Side-chain substitutions in an antibody Fv against 2-phospho-L-lactate guanylyltransferase

The target was 2-phospho-L-lactate guanylyltransferase from Actinomycetes, possibly a single domain of it: MQGTVYTFETDSREGVVLLDDGSPVPFDAAAFDAGGMRFLRPGQRVRMTLDPAGGRVVLVTLHTLPDPLR

The starting antibody Fv had a heavy chain (HC) and a light chain (LC), each numbered sequentially: VH: QVQLVQSGAEVKKPGSSVKVSCKASGYTLINLVISWVRQAPGQGLEYLGIINLDTGVTNYNEKFKGRVTITADKSTSTAYMELSSLRSEDTAVYYCARFGFDEYGTPNPFDVWGQGTMVTVSS VL: DVVMTQSPLSLPVTLGQPASISCRSSQSLNALLGVTLLYWFQQRPGQSPRRLIYEVSKRSSGVPDRFSGSGSGTDFTLKISRVEAEDVGVYYCMQGLIGPPTFGQGTKLEIK

The predicted pose of the binder on its target:
């Protein structure tokens, strides 16, 4: 699933992503760390993976892989 | 400036369908999301669904699932909302609104609205 | 779905006087990591809606500072410190936190 970063707190490494319909999706430090990024900024496009059971985000990373300019 | 321009008013019979257009200007194609909202006379606003014009992905309010179809033409930056099996209670002004993104890509939901399209359903 | 209930539904106000509009949700709109997606829209006569406030209290670009929002949980308020003629219209709250976005029924602001 894809969305746009709305907030990111560098100390706690957690934040909120807005889906295209405006729905907020929270992510925690574990989901952020799994994505391999150093930080996120509001406005960055990301992709997220939910766990199968509960809709909890387990991965958040930039929507750039493979290259988004192709 | 960003603008959303909708098609003109329509008068429809019960059981027919209507298709309303919403053309975006001043947008980049990246992350253009159009939401649809309606307003019955003397009543409040009601969300119908969205389309991301870049990806083609849609999401619908469950209340309207099966009757509403949202499509887009990316080449003209135009979204379409089609409502089928029309009833008199579908008489409303239909608005498109963007899931807003500023020039830096920061989300700003419902920041720009179209002028509205009156759809009248009468027998 | 979350039901948003506004009061009053009709609000006659004298020019230059304050106005206050209440919005109550059927479910608590608790902050999500400090974010409460509660919005206010203004619809002037014959026009489409315009977003005034997002995140309870943050003004949209170009909105005069006489408009302010506040509240938490189930109770939210839009205030206009000094009503001007251009403020005539219908005001809607909306929640975007739980389920589909849902709007209040509107408050019609008129000049006495």
């Amino acid at each position: 699933m894809q969305g746009t970063v709305y907030t990111f707190e560098t100390d706690s490494r957690e934040g909120v992503v807005l889906l295209d319909d405006g729905s907020p999706v929270p992510f925690d430090a574990a989901a952020f760390d799994a994505g391999g990024m150093r930080f996120l900024r509001p406005g960055q496009r990301v992709r997220m993976t939910l766990d199968p059971a509960g809709g909890r985000v387990v991965l958040v990373t930039l929507h750039t892989l493979p290259d988004p300019l192709r | 400036q960003v603008q959303l321009v909708q098609s003109g008013a329509e008068v429809k019979k019960p059981g027919s369908s209507v298709k309303v257009s919403c053309k975006a200007s001043g947008y980049t194609l990246i992350n253009l999301v159009i939401s649809w909202v309606r307003q019955a006379p003397g009543q409040g606003l009601e969300y119908l669904g969205i389309i991301n014009l870049d990806t083609g992905v849609t999401n619908y309010n469950e209340k309207f699932k099966g009757r509403v179809t949202i499509t887009a033409d990316k080449s003209t930056s135009t979204a379409y909302m089609e409502l089928s099996s029309l009833r008199s209670e579908d008489t409303a002004v239909y608005y498109c609104a963007r899931f807003g993104f500023d020039e830096y890509g920061t989300p700003n939901p419902f920041d720009v609205w179209g002028q509205g399209t009156m759809v009248t359903v009468s027998s | 779905d979350v039901v948003m209930t506004q009061s009053p539904l009709s609000l006659p106000v004298t020019l230059g006087q304050p106005a206050s509009i209440s919005c109550r949700s059927s479910q608590s709109l608790n902050a999500l990591l400090g974010v409460t997606l509660l919005y206010w829209f203004q619809q002037r006569p014959g026009q489409s809606p315009r977003r005034l406030i997002y995140e309870v209290s943050k003004r949209s670009s170009g909105v005069p500072d006489r408009f302010s929002g506040s509240g938490s949980g189930t109770d939210f308020t839009l205030k206009i410190s000094r009503v001007e003629a251009e403020d005539v219209g219908v005001y809607y709250c909306m929640q975007g936190l739980i389920g589909p976005p849902t709007f209040g029924q509107g408050t019609k602001l008129e000049i006495k």

All structures and effects described here are predictions from a model, and none has been checked by experiment.

The first mutant carried HC F99E, replacing a CDR-H3 phenylalanine that lay against target L18, D20 and G22. It ranked far lower than the starting design. No reliable binding arrangement emerged, so the cause could only be inferred: glutamate would remove a nonpolar partner from target L18 and bring a negative charge near target D20.

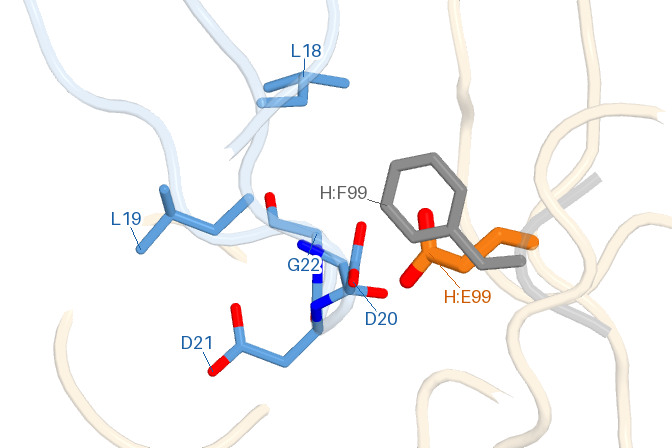
HC F99E laid onto the earlier pose, with the old side chain in gray, the new one in orange and target L18 to G22 in blue. Only one of the repeated predictions is pictured each time, with dashes for its possible hydrogen bonds; a bond that most other predictions lack is treated as absent in the text.

The next mutant combined HC F99E with HC P107V, at a CDR-H3 proline that rested on target T4, Y6 and L18. The pair scored far below the starting design and could not be placed with confidence. Since the glutamate had done as much alone, the valine's effect remained unknown.

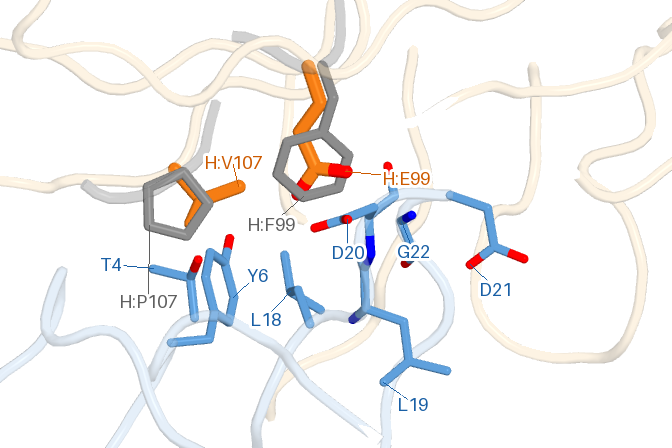
HC P107V and HC F99E laid onto the earlier pose, with target T4, Y6 and L18 to G22.

LC G96L added a side chain to a CDR-L3 glycine that only grazed target G22, S23 and P24. The substitution was predicted to diminish binding greatly. The model found no convincing complex, perhaps because leucine needed more room than this close approach allowed. A glycine with little contact does not necessarily mark a cavity to fill.

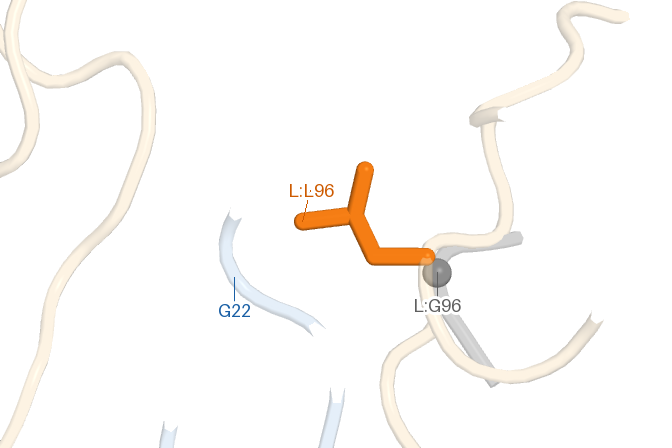
LC G96L superimposed on the earlier pose, beside target G22.

HC F99Q put a neutral amide in place of the ring that met target L18, D20 and G22. This mutant ranked lower than the starting design, and its position on the target was uncertain. The penalty was smaller than with glutamate, suggesting that losing the nonpolar ring was costly in itself and that a negative charge added to the cost.

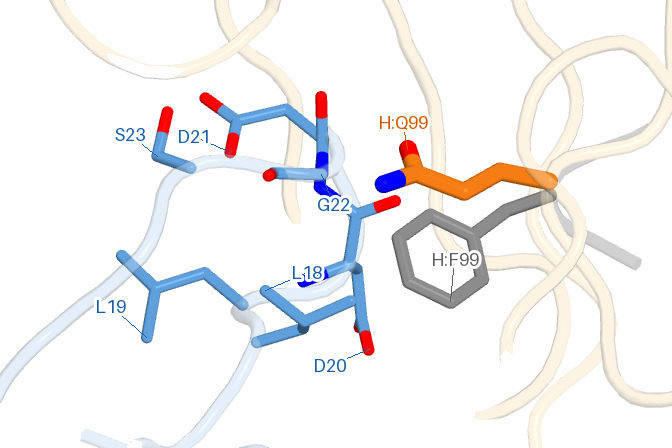
HC F99Q laid onto the earlier pose, with target L18 to S23.

In CDR-L1, LC L37F replaced a leucine that contacted target Y6 and P24. The mutant was predicted to bind better and became the best design so far. Phenylalanine kept those partners and also reached target V16 and L18, probably because its broad ring covered more of this nonpolar strand surface. Elsewhere, HC N31 gained a hydrogen bond to target T4, while target D20 exchanged packing with HC V33 and HC F99 for packing with HC V57 and a hydrogen bond from HC T55.

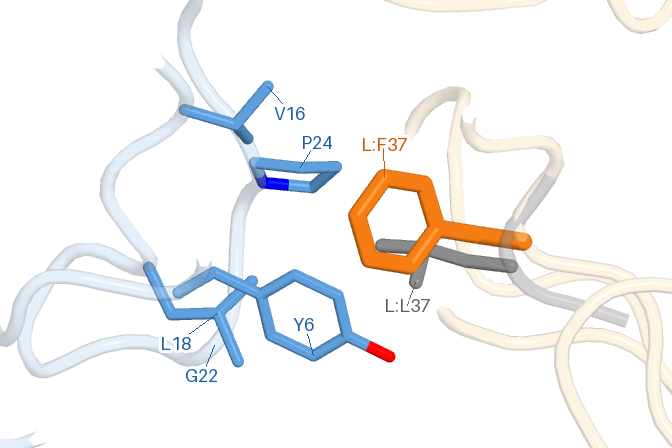
LC L37F with target Y6, V16, L18 and P24.

HC V33R altered a CDR-H1 valine that now had no steady contact with the target. It scored above the best design so far and was carried forward alongside LC F37. The arginine formed a salt bridge with target D20, lay against L18 and hydrogen-bonded to the backbone of L18 and L19. Its reach and charge apparently suited the acidic loop well enough to outweigh the nearby positive charge of target R45, as well as the loss of packing by HC I50 on target D21 and by LC F37 on target L18.

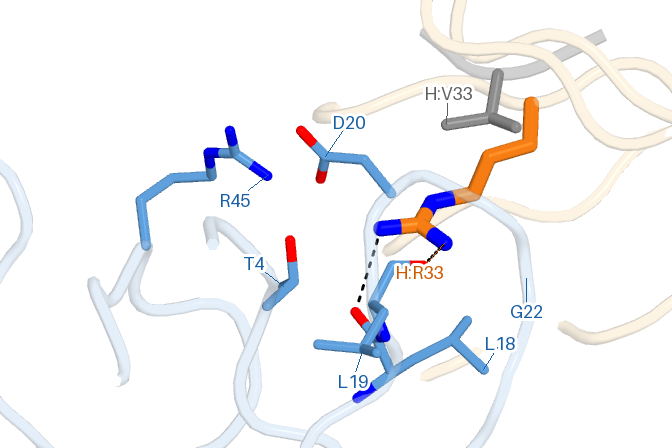
HC V33R with target L18, L19, D20 and R45.

LC E55L changed a CDR-L2 glutamate that both touched target Y6 and hydrogen-bonded to it. The mutant was predicted to bind far worse, and no dependable complex was obtained. Leucine cannot accept a hydrogen bond through its side chain, so it may have left the tyrosine hydroxyl without a partner.

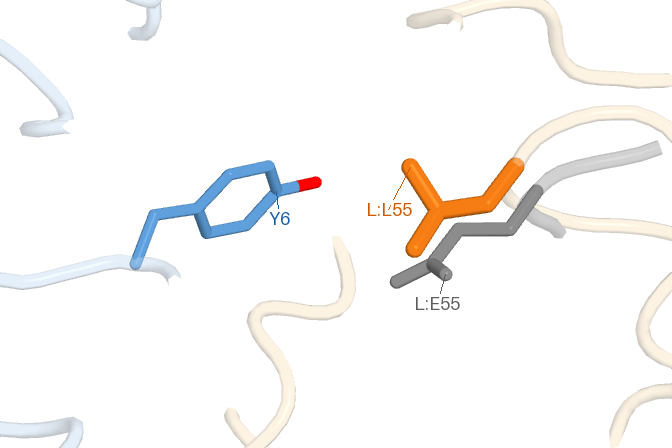
LC E55L beside target Y6.

LC F37L restored leucine where the ring had been touching target Y6, V16 and P24. It ranked far lower than the best design so far. Leucine still met Y6 and P24 but fell short of V16, which also lost its contact with LC A larger aromatic surface here thus seemed to remain important with HC R33 present.

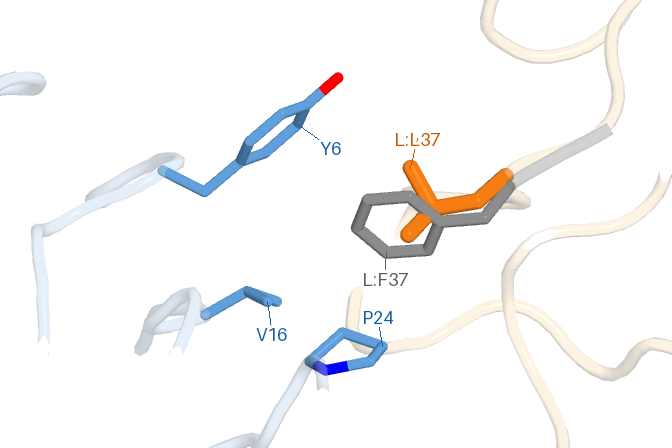
LC F37L with target Y6, V16 and P24.

HC F99Y added a hydroxyl to the ring, which by now sat against target Y6 and L18. The substitution was predicted to diminish binding. Tyrosine contacted target G22 and hydrogen-bonded to its backbone, but left Y6 and L18, while HC N59 lost a hydrogen bond to the backbone of target D21. Together with the glutamate and glutamine results, this suggested a preference for a wholly nonpolar side chain.

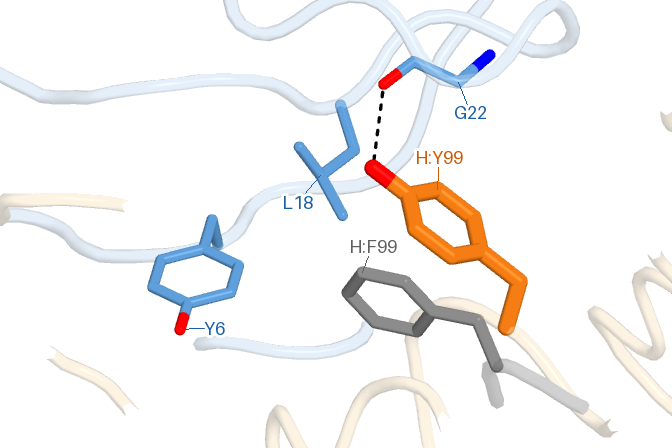
HC F99Y with target Y6, L18 and G22.

HC T55N and HC N59R were made together in CDR-H2, where the threonine hydrogen-bonded to target D20 and the asparagine touched target D21 and bonded to its backbone. The pair scored below the best design so far. HC N55 kept a bond to D20, and HC R59 formed a salt bridge with D21 and a hydrogen bond to target S23. However, HC R33 lost its packing on target L18 and its bonds to the L18 and L19 backbone. That loss may have outweighed the gains, although neither substitution could be blamed individually.

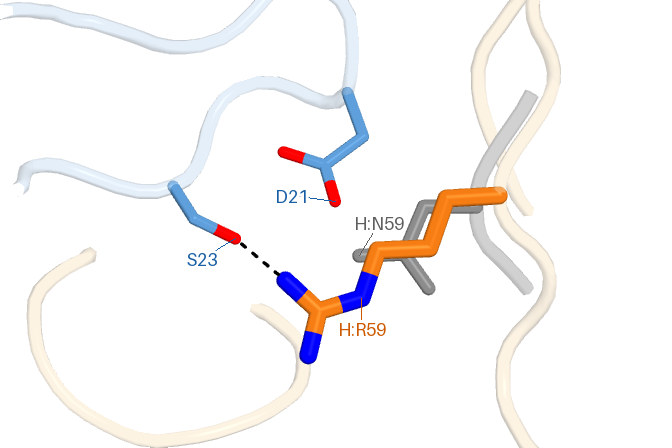
HC N59R with target D21 and S23.

LC V35S replaced a CDR-L1 valine that leaned on target Y6. The mutant ranked far lower. Serine merely brushed target T7, and Y6 also lost contact with HC F99, among other heavy-chain shifts. A small polar side chain was probably a poor cover for this largely nonpolar patch.

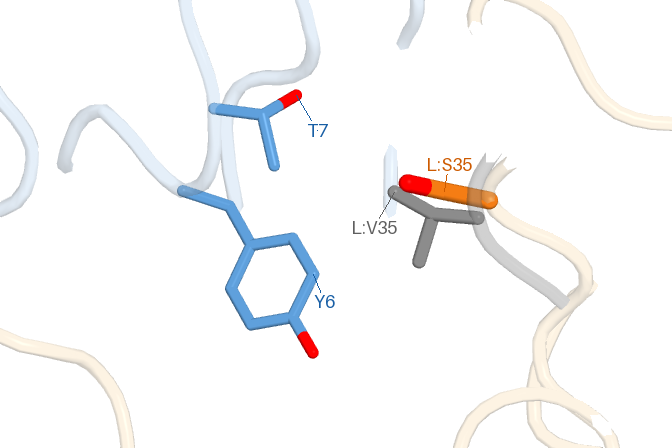
LC V35S with target Y6 and T7.

HC N59V exchanged the asparagine bonded to the backbone of target D21 for a branched nonpolar residue. This mutant was predicted to bind worse. Valine still touched D21, without the hydrogen bond, and HC I50 gained packing on target D20 and D21, but HC R33 again lost its hold on target L18 and L19. The recurrence suggested that HC N59 helped keep the target loop aligned with that arginine.

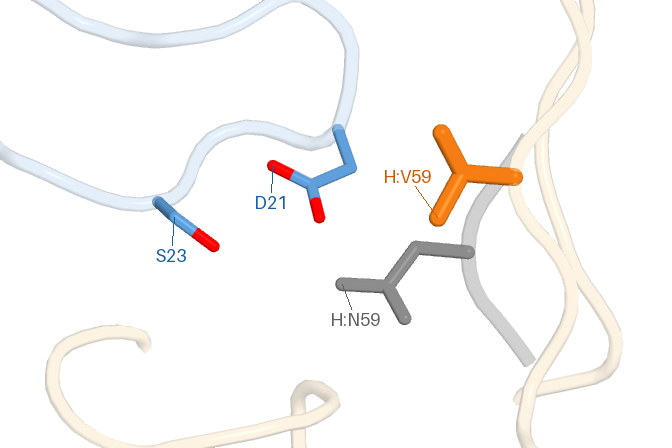
HC N59V with target D21 and S23.

HC P107L replaced the CDR-H3 proline, whose partner at this stage was target Y6. It ranked about level with the best design so far and was not kept. Leucine contacted target T4 and L18 instead, HC T106 took over at Y6, and HC N31 bonded to target R45, while HC N52 and HC N59 lost hydrogen bonds to the acidic loop. Gains and losses appeared to cancel.

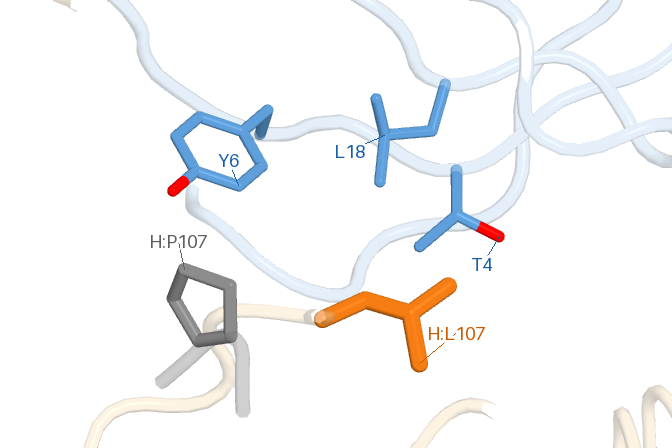
HC P107L with target T4, Y6 and L18.

Another mutant paired HC V57R, at a CDR-H2 valine lying on target D20 and D21, with LC E55V, at the glutamate bonded to target Y6. It scored far below the best design so far and gave no trustworthy structure of the complex. Loss of the glutamate was a plausible cause, given LC E55L, but the arginine's effect could not be separated from it.

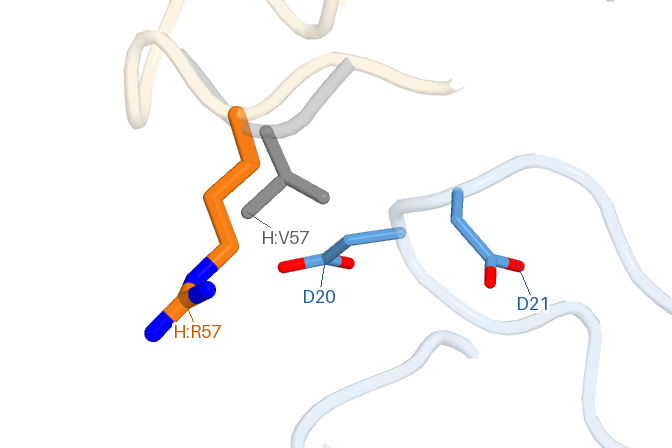
HC V57R laid onto the earlier pose, with target D20 and D21.

HC N52H was combined with LC L33A. The CDR-H2 asparagine had touched and hydrogen-bonded to target D20, and the CDR-L1 leucine had covered target E14, G15 and V16. Together the substitutions were predicted to boost binding, and both were kept. Histidine lay against D20 without the hydrogen bond, alanine retained E14 and G15, and neither LC A33 nor LC L32 now reached V16. These contacts did not explain the gain, and neither substitution was tried alone.

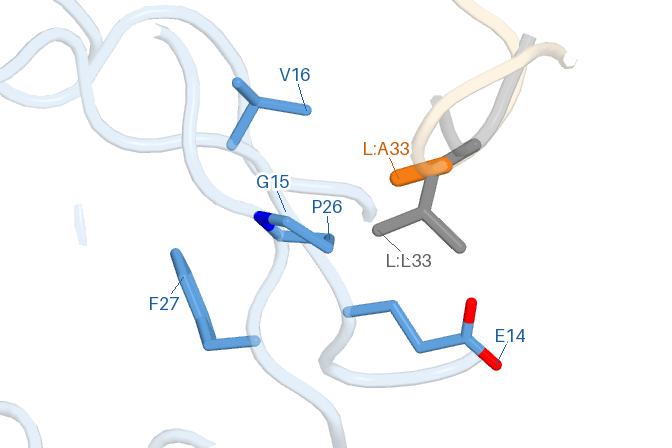
LC L33A with target E14, G15, V16 and P26.

LC L97Q changed a CDR-L3 leucine that made only glancing contact with target P24. The mutant ranked higher and became the best design so far. Glutamine touched P24 just as lightly, and LC V35 lost its contact with target Y6, so the contacts offered no clear reason. A polar side chain may simply have suited a position that the target left mostly uncovered.

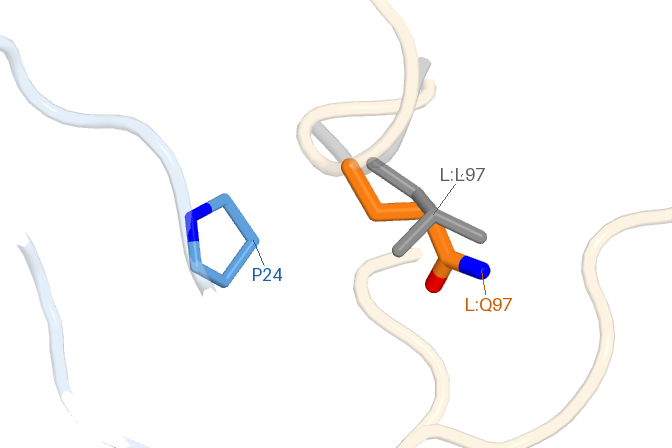
LC L97Q beside target P24.

The best design overall carried HC V33R, HC N52H, LC L33A, LC L37F and LC L97Q, and ranked far higher than the starting design: VH: QVQLVQSGAEVKKPGSSVKVSCKASGYTLINLRISWVRQAPGQGLEYLGIIHLDTGVTNYNEKFKGRVTITADKSTSTAYMELSSLRSEDTAVYYCARFGFDEYGTPNPFDVWGQGTMVTVSS VL: DVVMTQSPLSLPVTLGQPASISCRSSQSLNALAGVTFLYWFQQRPGQSPRRLIYEVSKRSSGVPDRFSGSGSGTDFTLKISRVEAEDVGVYYCMQGQIGPPTFGQGTKLEIK

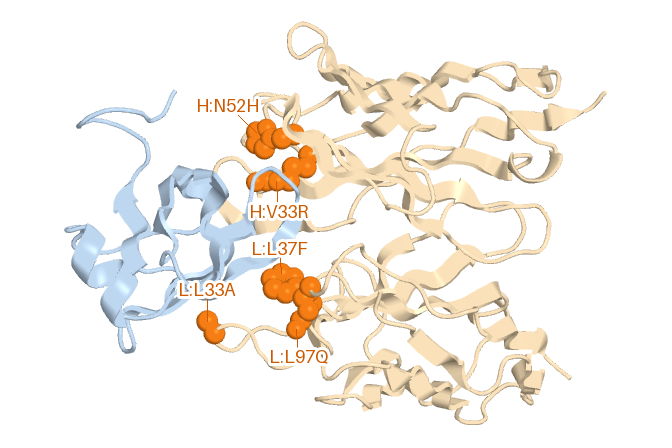
The whole final complex, with the target in pale blue, the binder in pale orange and the side chains that differ from the start as orange spheres.

The predictions favored a binder that covered the target's nonpolar strand surface and supplied polar partners to the adjoining acidic loop. In the confidently modelled final complex, the cover came largely from phenylalanines: LC F37 on target Y6, V16 and P24, and HC F99 on target Y6 and L18. LC V35 added nonpolar contact, now with target V16, and LC E55 provided a hydrogen-bond acceptor for target Y6. At the loop, the favored residue was the long, positive HC R33, which paired with target D20 and bonded to the backbone from L18 to D20. Asparagine was preferred at HC 59, although in the final complex it only rested against target D21. Histidine at HC 52 and alanine at LC 33 were favored as a pair, glutamine was preferred to leucine at LC 97, and HC 107 tolerated leucine in place of proline.

The predictions argued against polar groups at HC 99, especially a negative charge, and against leucine at LC 37, serine at LC 35, a nonpolar residue at LC 55 and bulk at LC 96. They also disfavored new contacts at the acidic loop, even a salt bridge, when these came with the loss of the bonds between HC R33 and the target backbone.